Editing an antibody Fv against a Helicobacter pylori glycoside hydrolase family protein

The target is a Helicobacter pylori glycoside hydrolase family protein, or possibly one domain of it: MLCLSRLILAASFLIVDSEGFSPSIYTDYTDKTGHPTIGYGYNLSVYSYESKRITKPQAYGLLTDILKENHKALLSYGWYKNLDAMRRMVILDLSYNLGLSGLFKFKQFIKGYRG

The starting Fv, numbered sequentially along each chain: VH: QVQLVQSGAEVKKPGASVKVSCKASGYTFRKLFINWVRQAPGQGLEWMGWIFPYLEITNYAQKVQGRVTMTADTSTSTAYMDLRSLRSDDTAVYYCAREEYYGNFFAMSVWGQGTTVTVSS VL: DIVMTQTPLSLSVTPGQPASISCKSSQSVVDEEGDSLLYWYLQKPGQPPQLLIYKASDRASGVPDRFSGSGSGTDFTLKISRVEAEDVGIYYCMQDTGNSPTFGQGTKVEIK

The predicted pose of the binder on its target:
Amino acid sequence: MLCLSRLILAASFLIVDSEGFSPSIYTDYTDKTGHPTIGYGYNLSVYSYESKRITKPQAYGLLTDILKENHKALLSYGWYKNLDAMRRMVILDLSYNLGLSGLFKFKQFIKGYRG
Amino acid sequence: QVQLVQSGAEVKKPGASVKVSCKASGYTFRKLFINWVRQAPGQGLEWMGWIFPYLEITNYAQKVQGRVTMTADTSTSTAYMDLRSLRSDDTAVYYCAREEYYGNFFAMSVWGQGTTVTVSS
Amino acid sequence: DIVMTQTPLSLSVTPGQPASISCKSSQSVVDEEGDSLLYWYLQKPGQPPQLLIYKASDRASGVPDRFSGSGSGTDFTLKISRVEAEDVGIYYCMQDTGNSPTFGQGTKVEIK
């Protein structure tokens, strides 16, 4: 049975709200050079998707798949595993937007966030 | 201090509807799940559904699917549970319960005082 | 739905003696981290339920250490090392692995 944890549900709801939905590719200028983006902030410079169009159910599926994968990867790190649910949701949001590699470039932020 | 205060007791006839309110005070209402749980006289606890108030996203127990609507008004920090087509076996005390963070877990730790709904002909 | 079965349904205990309540789930309640999404609640007479245990074994804030939870997978136990008068009420286990919580039938604990 495919179940989304309460953590992944809450994180996904907040990302859906903050990112909004685009059914087609647009340029996101979060960084200086911009990057191609589709769905709910799905960064095509980091992740693959082989169509120029996406539906809301497809975009939500990609979002929740990435959140689950990132959560699983982050659980190998004690600093993440020891975070409460609210702080885990913040890290998951950042990991989705930046990719895991991008998240780890902010080691100073991560140390401060641990607390 | 977080408190959940529910509306008063209701007496209804079969086929009617009831709307129970649950007003939160204190901490942020919007970003924590509110659950509804009922308890028939002399019976155990039965989960009815939850709402994520910020976005009004809901999940209902299969037994009440189609008869229940849960809503929230973030401006008044109030959640509502509307149960329609009432039957005598809907007679129960209805609780709202807010989840809180317990480490990496969510748990229903703040409960309203309960609202007695009696359905009789 | 995941069925939660409690035994016994009623328990009469001499003050100061231990009590033990079993909760069995119809399927595993383990999450992706290997933690059990298993909770224990106490409903004292005339009161709403109150959280005792989360994650099968972790005590909620303010809960005395005479309450302990154990178990994993499908078999869980709540123990009260020394039952006191204020421990009277109905104890419920609950699971939430599918975001559709289900409760056990409850175990009524009384002082004899």
């Amino acid at each position: 049975m495919l179940c989304l944890s309460r953590l992944i549900l809450a994180a996904s709801f907040l990302i859906v709200d903050s990112e909004g939905f685009s059914p087609s590719i647009y340029t996101d200028y979060t960084d200086k050079t911009g990057h191609p983006t589709i769905g709910y902030g799905y960064n095509l410079s980091v992740y693959s998707y082989e169509s120029k169009r996406i539906t809301k159910p497809q975009a939500y599926g990609l979002l929740t798949d990435i959140l689950k994968e990132n959560h699983k990867a982050l659980l190998s790190y004690g600093w993440y595993k020891n975070l409460d649910a609210m702080r885990r949701m913040v890290i998951l949001d950042l990991s989705y937007n930046l990719g895991l590699s991008g998240l780890f470039k902010f080691k100073q932020f991560i140390k401060g966030y641990r607390g | 201090q977080v408190q959940l205060v529910q509306s008063g007791a209701e007496v209804k006839k079969p086929g009617a509807s009831v709307k129970v309110s649950c007003k939160a005070s204190g901490y942020t209402f919007r970003k924590l799940f509110i659950n509804w749980v009922r308890q028939a006289p002399g019976q155990g606890l039965e989960w009815m559904g939850w709402i994520f108030p910020y976005l009004e996203i809901t999940n209902y127990a299969q037994k009440v699917q189609g008869r229940v609507t849960m809503t929230a008004d973030t401006s008044t920090s109030t959640a509502y549970m509307d149960l329609r087509s009432l039957r005598s076996d809907d007679t129960a005390v209805y609780y709202c319960a807010r989840e809180e963070y317990y480490g990496n877990f969510f748990a229903m730790s703040v409960w309203g005082q309960g609202t007695t709904v009696t359905v009789s002909s | 739905d995941i069925v939660m079965t409690q035994t016994p349904l009623s328990l009469s205990v001499t003050p100061g003696q231990p009590a033990s309540i079993s909760c069995k789930s119809s399927q595993s309640v383990v999450d992706e981290e290997g933690d059990s999404l298993l909770y224990w609640y106490l409903q004292k007479p005339g009161q709403p339920p109150q959280l005792l245990i989360y994650k099968a074994s972790d005590r909620a804030s303010g809960v005395p250490d005479r309450f302990s939870g154990s178990g994993s997978g499908t078999d869980f136990t709540l123990k009260i090392s020394r039952v006191e008068a204020e421990d009277v009420g109905i104890y419920y286990c609950m699971q939430d692995t599918g975001n559709s919580p289900t409760f056990g039938q409850g175990t009524k604990v009384e002082i004899k």

Every structure and binding outcome here is predicted by computation, and none is measured.

The first candidate changes heavy-chain tyrosine 54 to alanine, in CDR-H2, and predicted affinity increases sharply. Tyr54 hydrogen-bonds to target Asp17 and rests against it, whereas alanine only grazes it. Heavy-chain Trp50 also loses contact with target Leu9. These losses do not explain the gain, though a small side chain may fit more easily here. This candidate becomes the template, the design on which further edits are made.

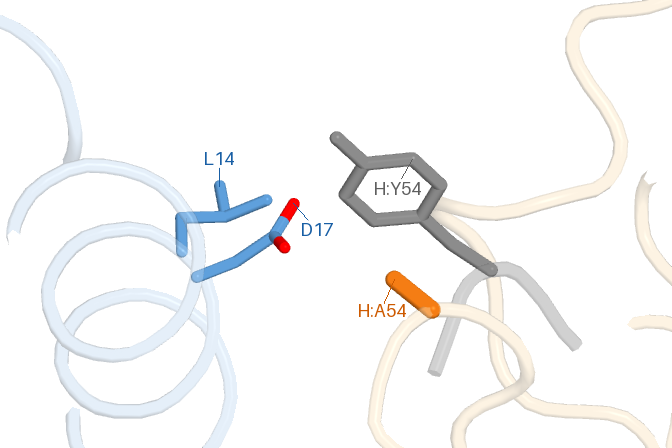
Heavy-chain tyrosine 54 to alanine, with the old side chain in gray, the new one in orange, and target Leu14 and Asp17 in blue. Only one of the repeated predictions is pictured each time, with dashes for its possible hydrogen bonds; some don't hold up in repeat predictions, and the text doesn't count them.

Heavy-chain asparagine 104 to tryptophan and phenylalanine 106 to glutamate, made together in CDR-H3, rank far worse than the template. Asn104 only brushes the target, but Phe106 nestles among target Arg6, Leu7, Ala10, Ala85 and Met89. The candidate cannot be placed reliably, so its contacts are unknown. A charge in that mostly nonpolar site and extra bulk at 104 are both possible causes.

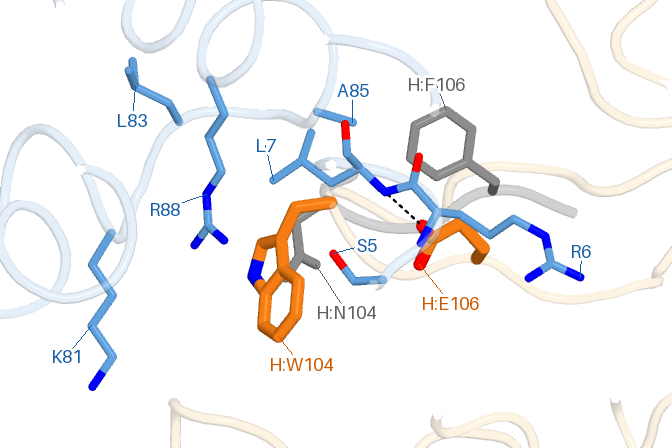
Heavy-chain asparagine 104 to tryptophan and phenylalanine 106 to glutamate, near target Arg6, Leu7, Ala85 and Arg88.

Light-chain glutamate 33 to tyrosine, in CDR-L1, is predicted to destabilize the complex severely. Glu33 lies against target Leu75 and forms a salt bridge with target Arg88. The new binding geometry is too uncertain to read, but a neutral ring cannot supply that charge pairing, which may account for the loss.

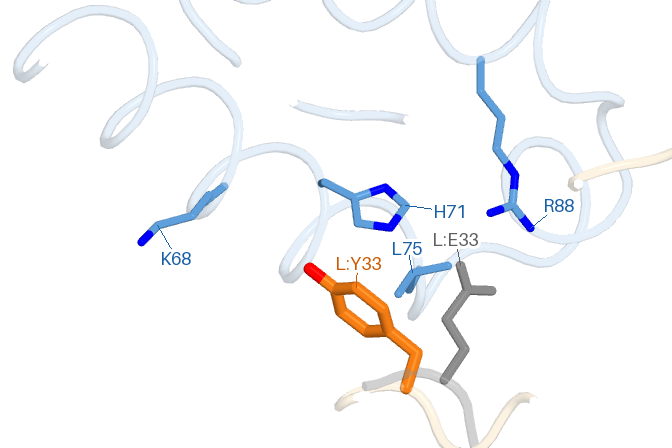
Light-chain glutamate 33 to tyrosine, with target His71, Leu75 and Arg88.

With heavy-chain isoleucine 57 to proline, in CDR-H2, the modelled interaction gets stronger. Both side chains contact Phe13 on a target helix. Elsewhere in the heavy chain, Trp50 regains target Leu9 and Ala54 settles against target Asp17, while Leu55 leaves target Phe13. Proline restricts the backbone and may hold the loop in a better-fitting shape. The edit joins Ala54 in the template.

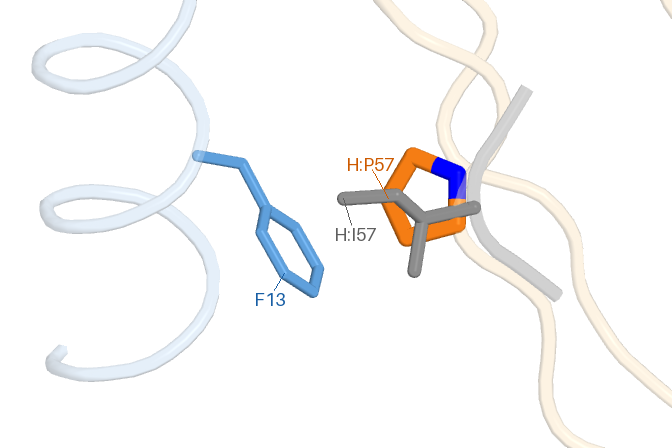
Heavy-chain isoleucine 57 to proline, beside target Phe13.

Light-chain asparagine 99 to threonine, in CDR-L3, leaves predicted affinity about the same. Asn99 hydrogen-bonds to target Arg6 and the backbone of target Leu4, and touches target Leu9. Threonine trades all this for contact with target Cys3. The hydrogen bonds may be worth little overall, as often happens when water can replace them. The template keeps asparagine.

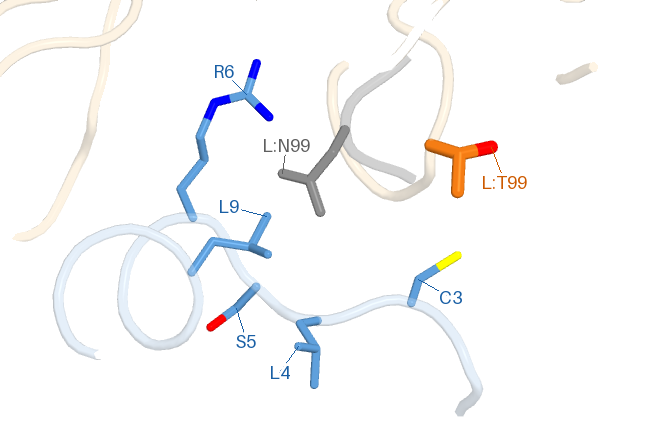
Light-chain asparagine 99 to threonine, with target Cys3, Leu4, Arg6 and Leu9.

The candidate carrying light-chain valine 29 to threonine ranks about level with the template and is not kept. Neither side chain at this CDR-L1 position makes lasting contact with the target, so the added hydroxyl apparently finds no partner there.

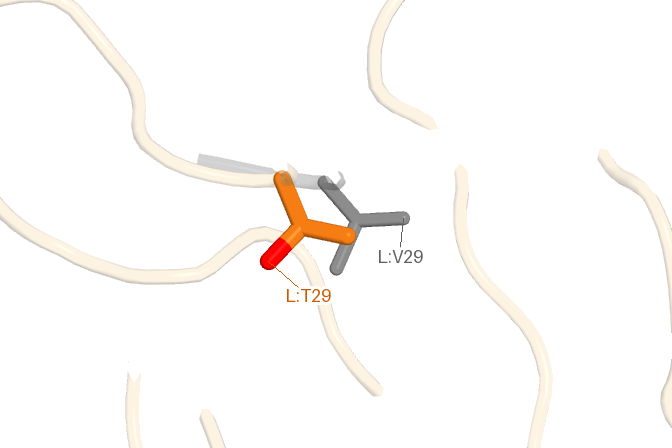
Light-chain valine 29 to threonine, with no target residue near enough to draw.

Next, heavy-chain tyrosine 101 to methionine is paired with light-chain glutamate 33 to methionine. Predicted affinity is much lower. In CDR-H3, Met101 keeps the tyrosine's contacts with target Ala85, Met86 and Met89. Light-chain Met33 touches target Leu75 and Lys81 but has no salt bridge to Arg88. The Fv also shifts, and heavy-chain Phe106 loses target Leu7. The missing charge is a likely contributor, although the two edits cannot be separated here.

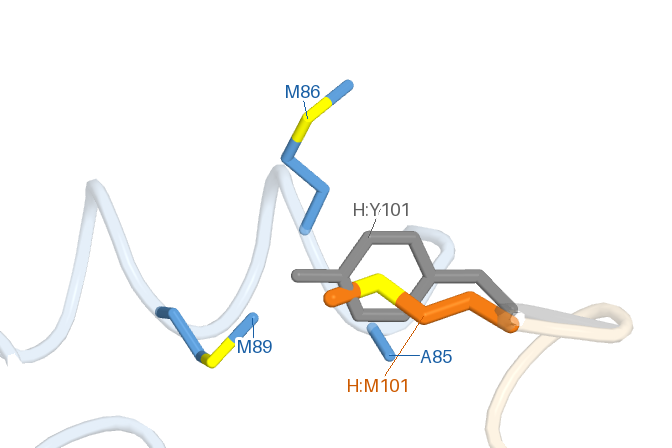
Heavy-chain tyrosine 101 to methionine, with target Ala85, Met86 and Met89.

Light-chain glutamate 33 to tryptophan, on its own, makes the modelled interaction much weaker. The indole lies against target His71 and Leu75, and the pairing with target Arg88 is gone. Added nonpolar surface appears to be a poor substitute for a negative charge at this site.

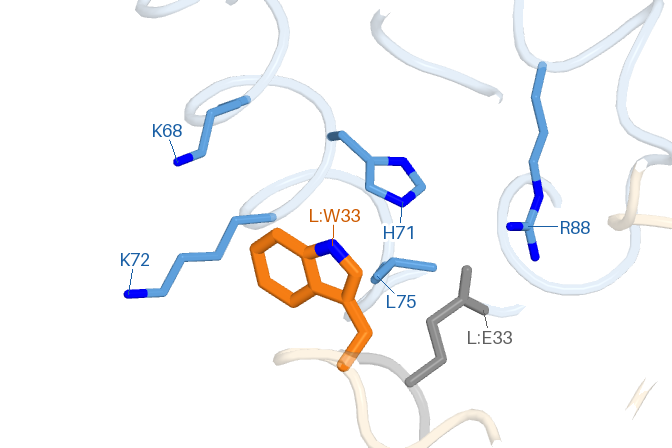
Light-chain glutamate 33 to tryptophan, near target His71, Leu75 and Arg88.

Light-chain valine 30 to leucine has no appreciable effect on predicted affinity. Like valine, the longer side chain makes no consistent target contact from this part of CDR-L1, which probably explains the indifference. The template is unchanged.

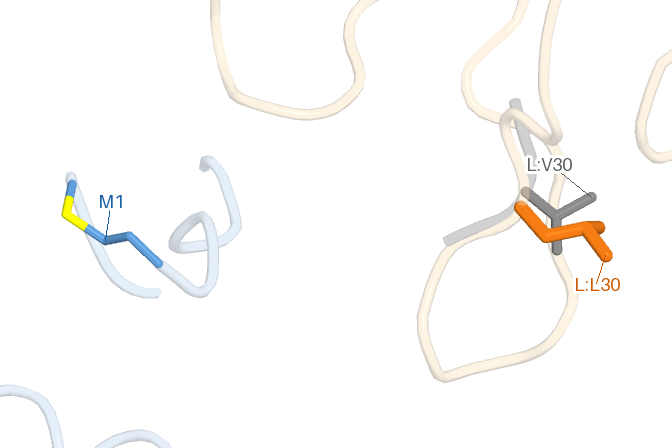
Light-chain valine 30 to leucine, with target Met1.

Light-chain asparagine 99 to valine ranks about the same as the template. Valine gives up the hydrogen bonds to target Leu4 and Arg6 and the contact with Leu9, and only skims target Cys3. Together with the threonine result, this suggests that the polar contacts at light-chain 99 are dispensable. Asparagine stays.

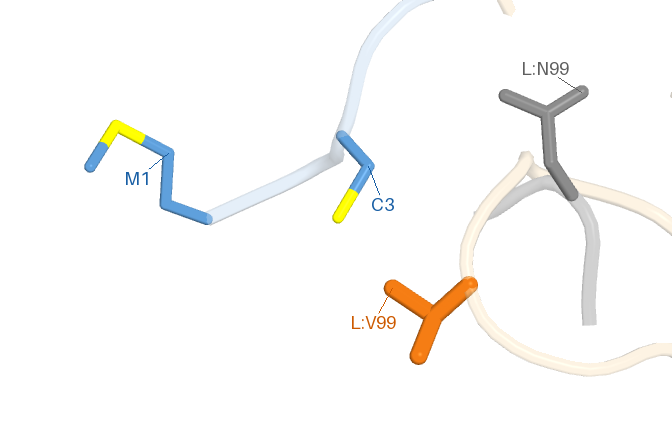
Light-chain asparagine 99 to valine, with the old binder overlaid on the new pose near target Met1 and Cys3.

After heavy-chain phenylalanine 106 to aspartate, predicted affinity decreases steeply. Aspartate stays against target Arg6 and even forms a salt bridge with it, but loses the ring's contacts with target Leu7, Ala10, Ala85 and Met89. Heavy-chain Ala54 also slips off target Asp17. The ring spans two helical stretches of the target, and a new charge pair apparently cannot repay the loss of that packing.

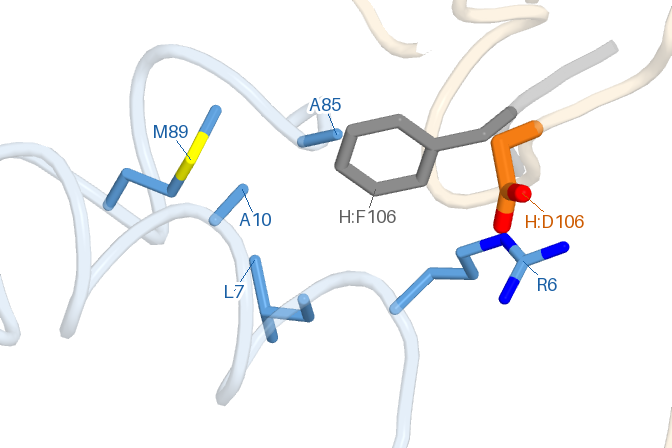
Heavy-chain phenylalanine 106 to aspartate, among target Arg6, Leu7, Ala10, Ala85 and Met89.

Light-chain aspartate 31 to tyrosine, combined with light-chain glutamate 33 to glutamine, is predicted to destabilize the complex greatly. Tyr31 reaches target Ser5, where aspartate has no stable contact. Gln33 touches target Leu75 and Lys81 and holds Arg88 by a hydrogen bond instead of a salt bridge. Since glutamine is close to glutamate in shape, the result again points toward charge, though Tyr31 may share the blame.

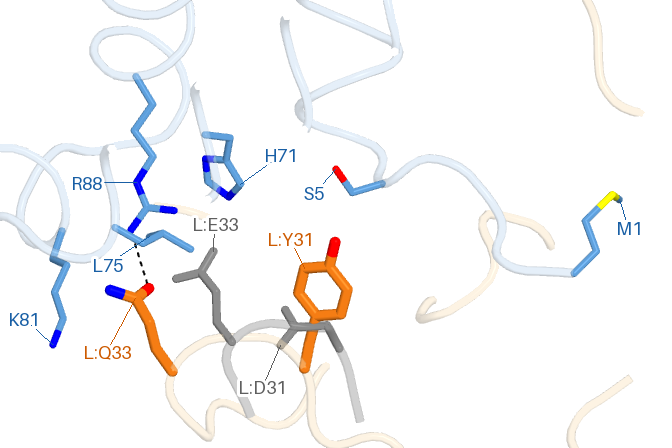
Light-chain aspartate 31 to tyrosine and glutamate 33 to glutamine, with target Ser5, Leu75, Lys81 and Arg88.

Heavy-chain alanine 54 to tyrosine restores the starting residue, and the candidate ranks worse. Alanine sits against target Asp17 in this template, while the returning tyrosine hardly meets it. Heavy-chain Leu55 recovers target Phe13, but that does not compensate. Both directions of this swap favor alanine, plausibly because the ring is awkward to accommodate.

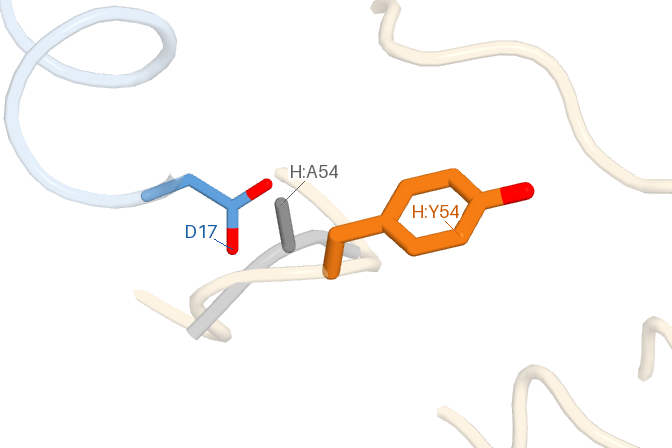
Heavy-chain alanine 54 to tyrosine, beside target Asp17.

Heavy-chain leucine 55 to valine and phenylalanine 105 to tyrosine are together predicted to stabilize the complex. Val55 keeps leucine's contacts with target Val16 and Asp17 and adds Phe13. In CDR-H3, Tyr105 lightly touches target Ala85, where phenylalanine has no persistent contact. The compact valine may fit the helix more closely, but neither edit is tested alone. Both enter the template.

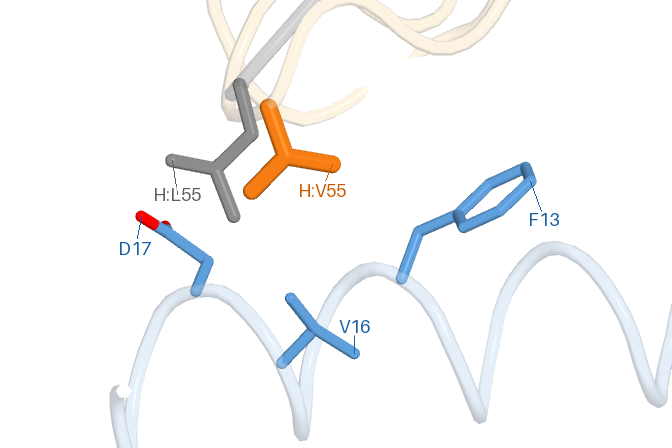
Heavy-chain leucine 55 to valine, with target Phe13, Val16 and Asp17.

With heavy-chain tryptophan 50 to serine and tyrosine 101 to phenylalanine, the modelled interaction gets far weaker. Phe101 still contacts target Ala85, Met86 and Met89. Ser50, in CDR-H2, abandons target Leu9 and Phe13 and only grazes Arg6. Heavy-chain Asn35 gains a hydrogen bond to that arginine, but light-chain Asp96 loses its salt bridge to it, and light-chain Asn99 loses its bond to the target Leu4 backbone. Removing the large indole seems the likelier cause, though the pairing leaves this unproven.

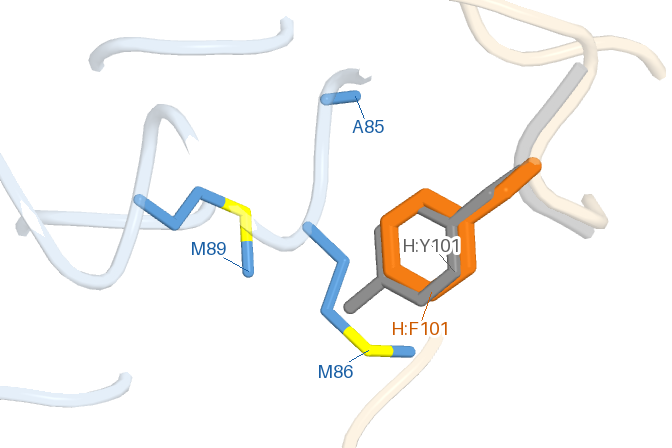
Heavy-chain tyrosine 101 to phenylalanine, with target Ala85, Met86 and Met89.

For heavy-chain glycine 103 to threonine, predicted affinity is lower. The backbone hydrogen bond to target Ala85 survives, but heavy-chain Phe106 loses target Met89. A branched residue has less backbone freedom than glycine and may bend CDR-H3 away from its best fit.

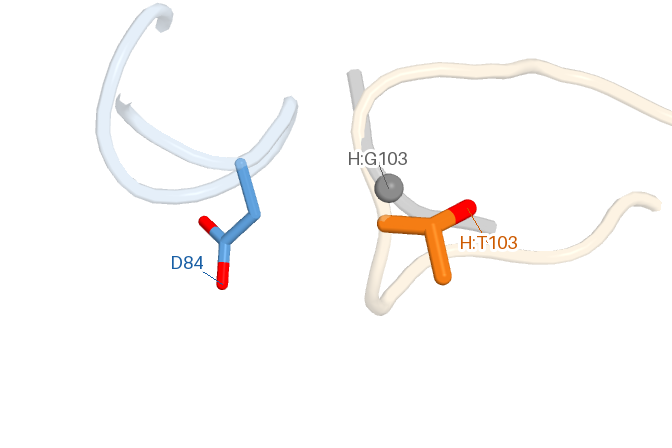
Heavy-chain glycine 103 to threonine, near target Asp84.

Heavy-chain arginine 30 to lysine, in CDR-H1, leaves the modelled interaction essentially unchanged. Each forms a salt bridge with target Asp17, so either positive group seems to serve. The template retains arginine.

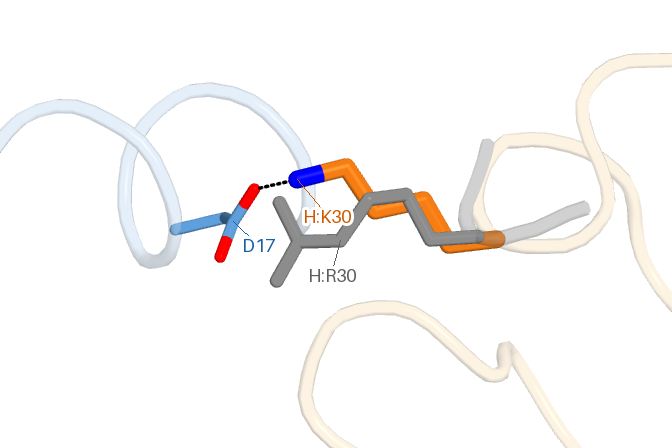
Heavy-chain arginine 30 to lysine, with target Asp17.

The best design overall carries four heavy-chain edits: tyrosine 54 to alanine, leucine 55 to valine, isoleucine 57 to proline and phenylalanine 105 to tyrosine. It ranks far better than the starting Fv, and its interface is predicted with confidence.

Its sequence: VH: QVQLVQSGAEVKKPGASVKVSCKASGYTFRKLFINWVRQAPGQGLEWMGWIFPAVEPTNYAQKVQGRVTMTADTSTSTAYMDLRSLRSDDTAVYYCAREEYYGNYFAMSVWGQGTTVTVSS VL: DIVMTQTPLSLSVTPGQPASISCKSSQSVVDEEGDSLLYWYLQKPGQPPQLLIYKASDRASGVPDRFSGSGSGTDFTLKISRVEAEDVGIYYCMQDTGNSPTFGQGTKVEIK

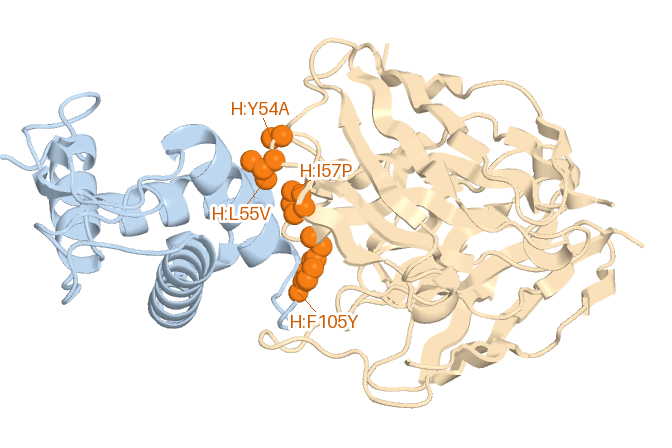
The whole final complex, with the target in pale blue, the binder in pale orange and side chains that differ from the start as orange spheres.

Against this target, the predictions favor aromatic packing on the nonpolar helical surfaces. Heavy-chain Phe106 spans target Leu7, Ala10, Ala85 and Met89, with heavy-chain Tyr101 alongside and glycine preferred over threonine at 103. Heavy-chain Phe33, Trp50 and Phe52 gather around target Phe13, although none is tested alone. Nearby, compact heavy-chain residues are favored: alanine at 54, proline at 57 and, at least in company with Tyr105, valine at 55.

The predictions also favor matching the target's charges, most clearly with glutamate at light-chain 33 opposite target Arg88. Heavy-chain Glu99 and light-chain Asp96 pair with target Arg6, though neither is edited, and either arginine or lysine at heavy-chain 30 suits target Asp17. Light-chain 29, 30 and 99 tolerate the edits tried but offer no gain. The changes to avoid, by these predictions, are a neutral residue at light-chain 33, an acid at heavy-chain 106, tyrosine at heavy-chain 54 and probably a small residue at heavy-chain 50.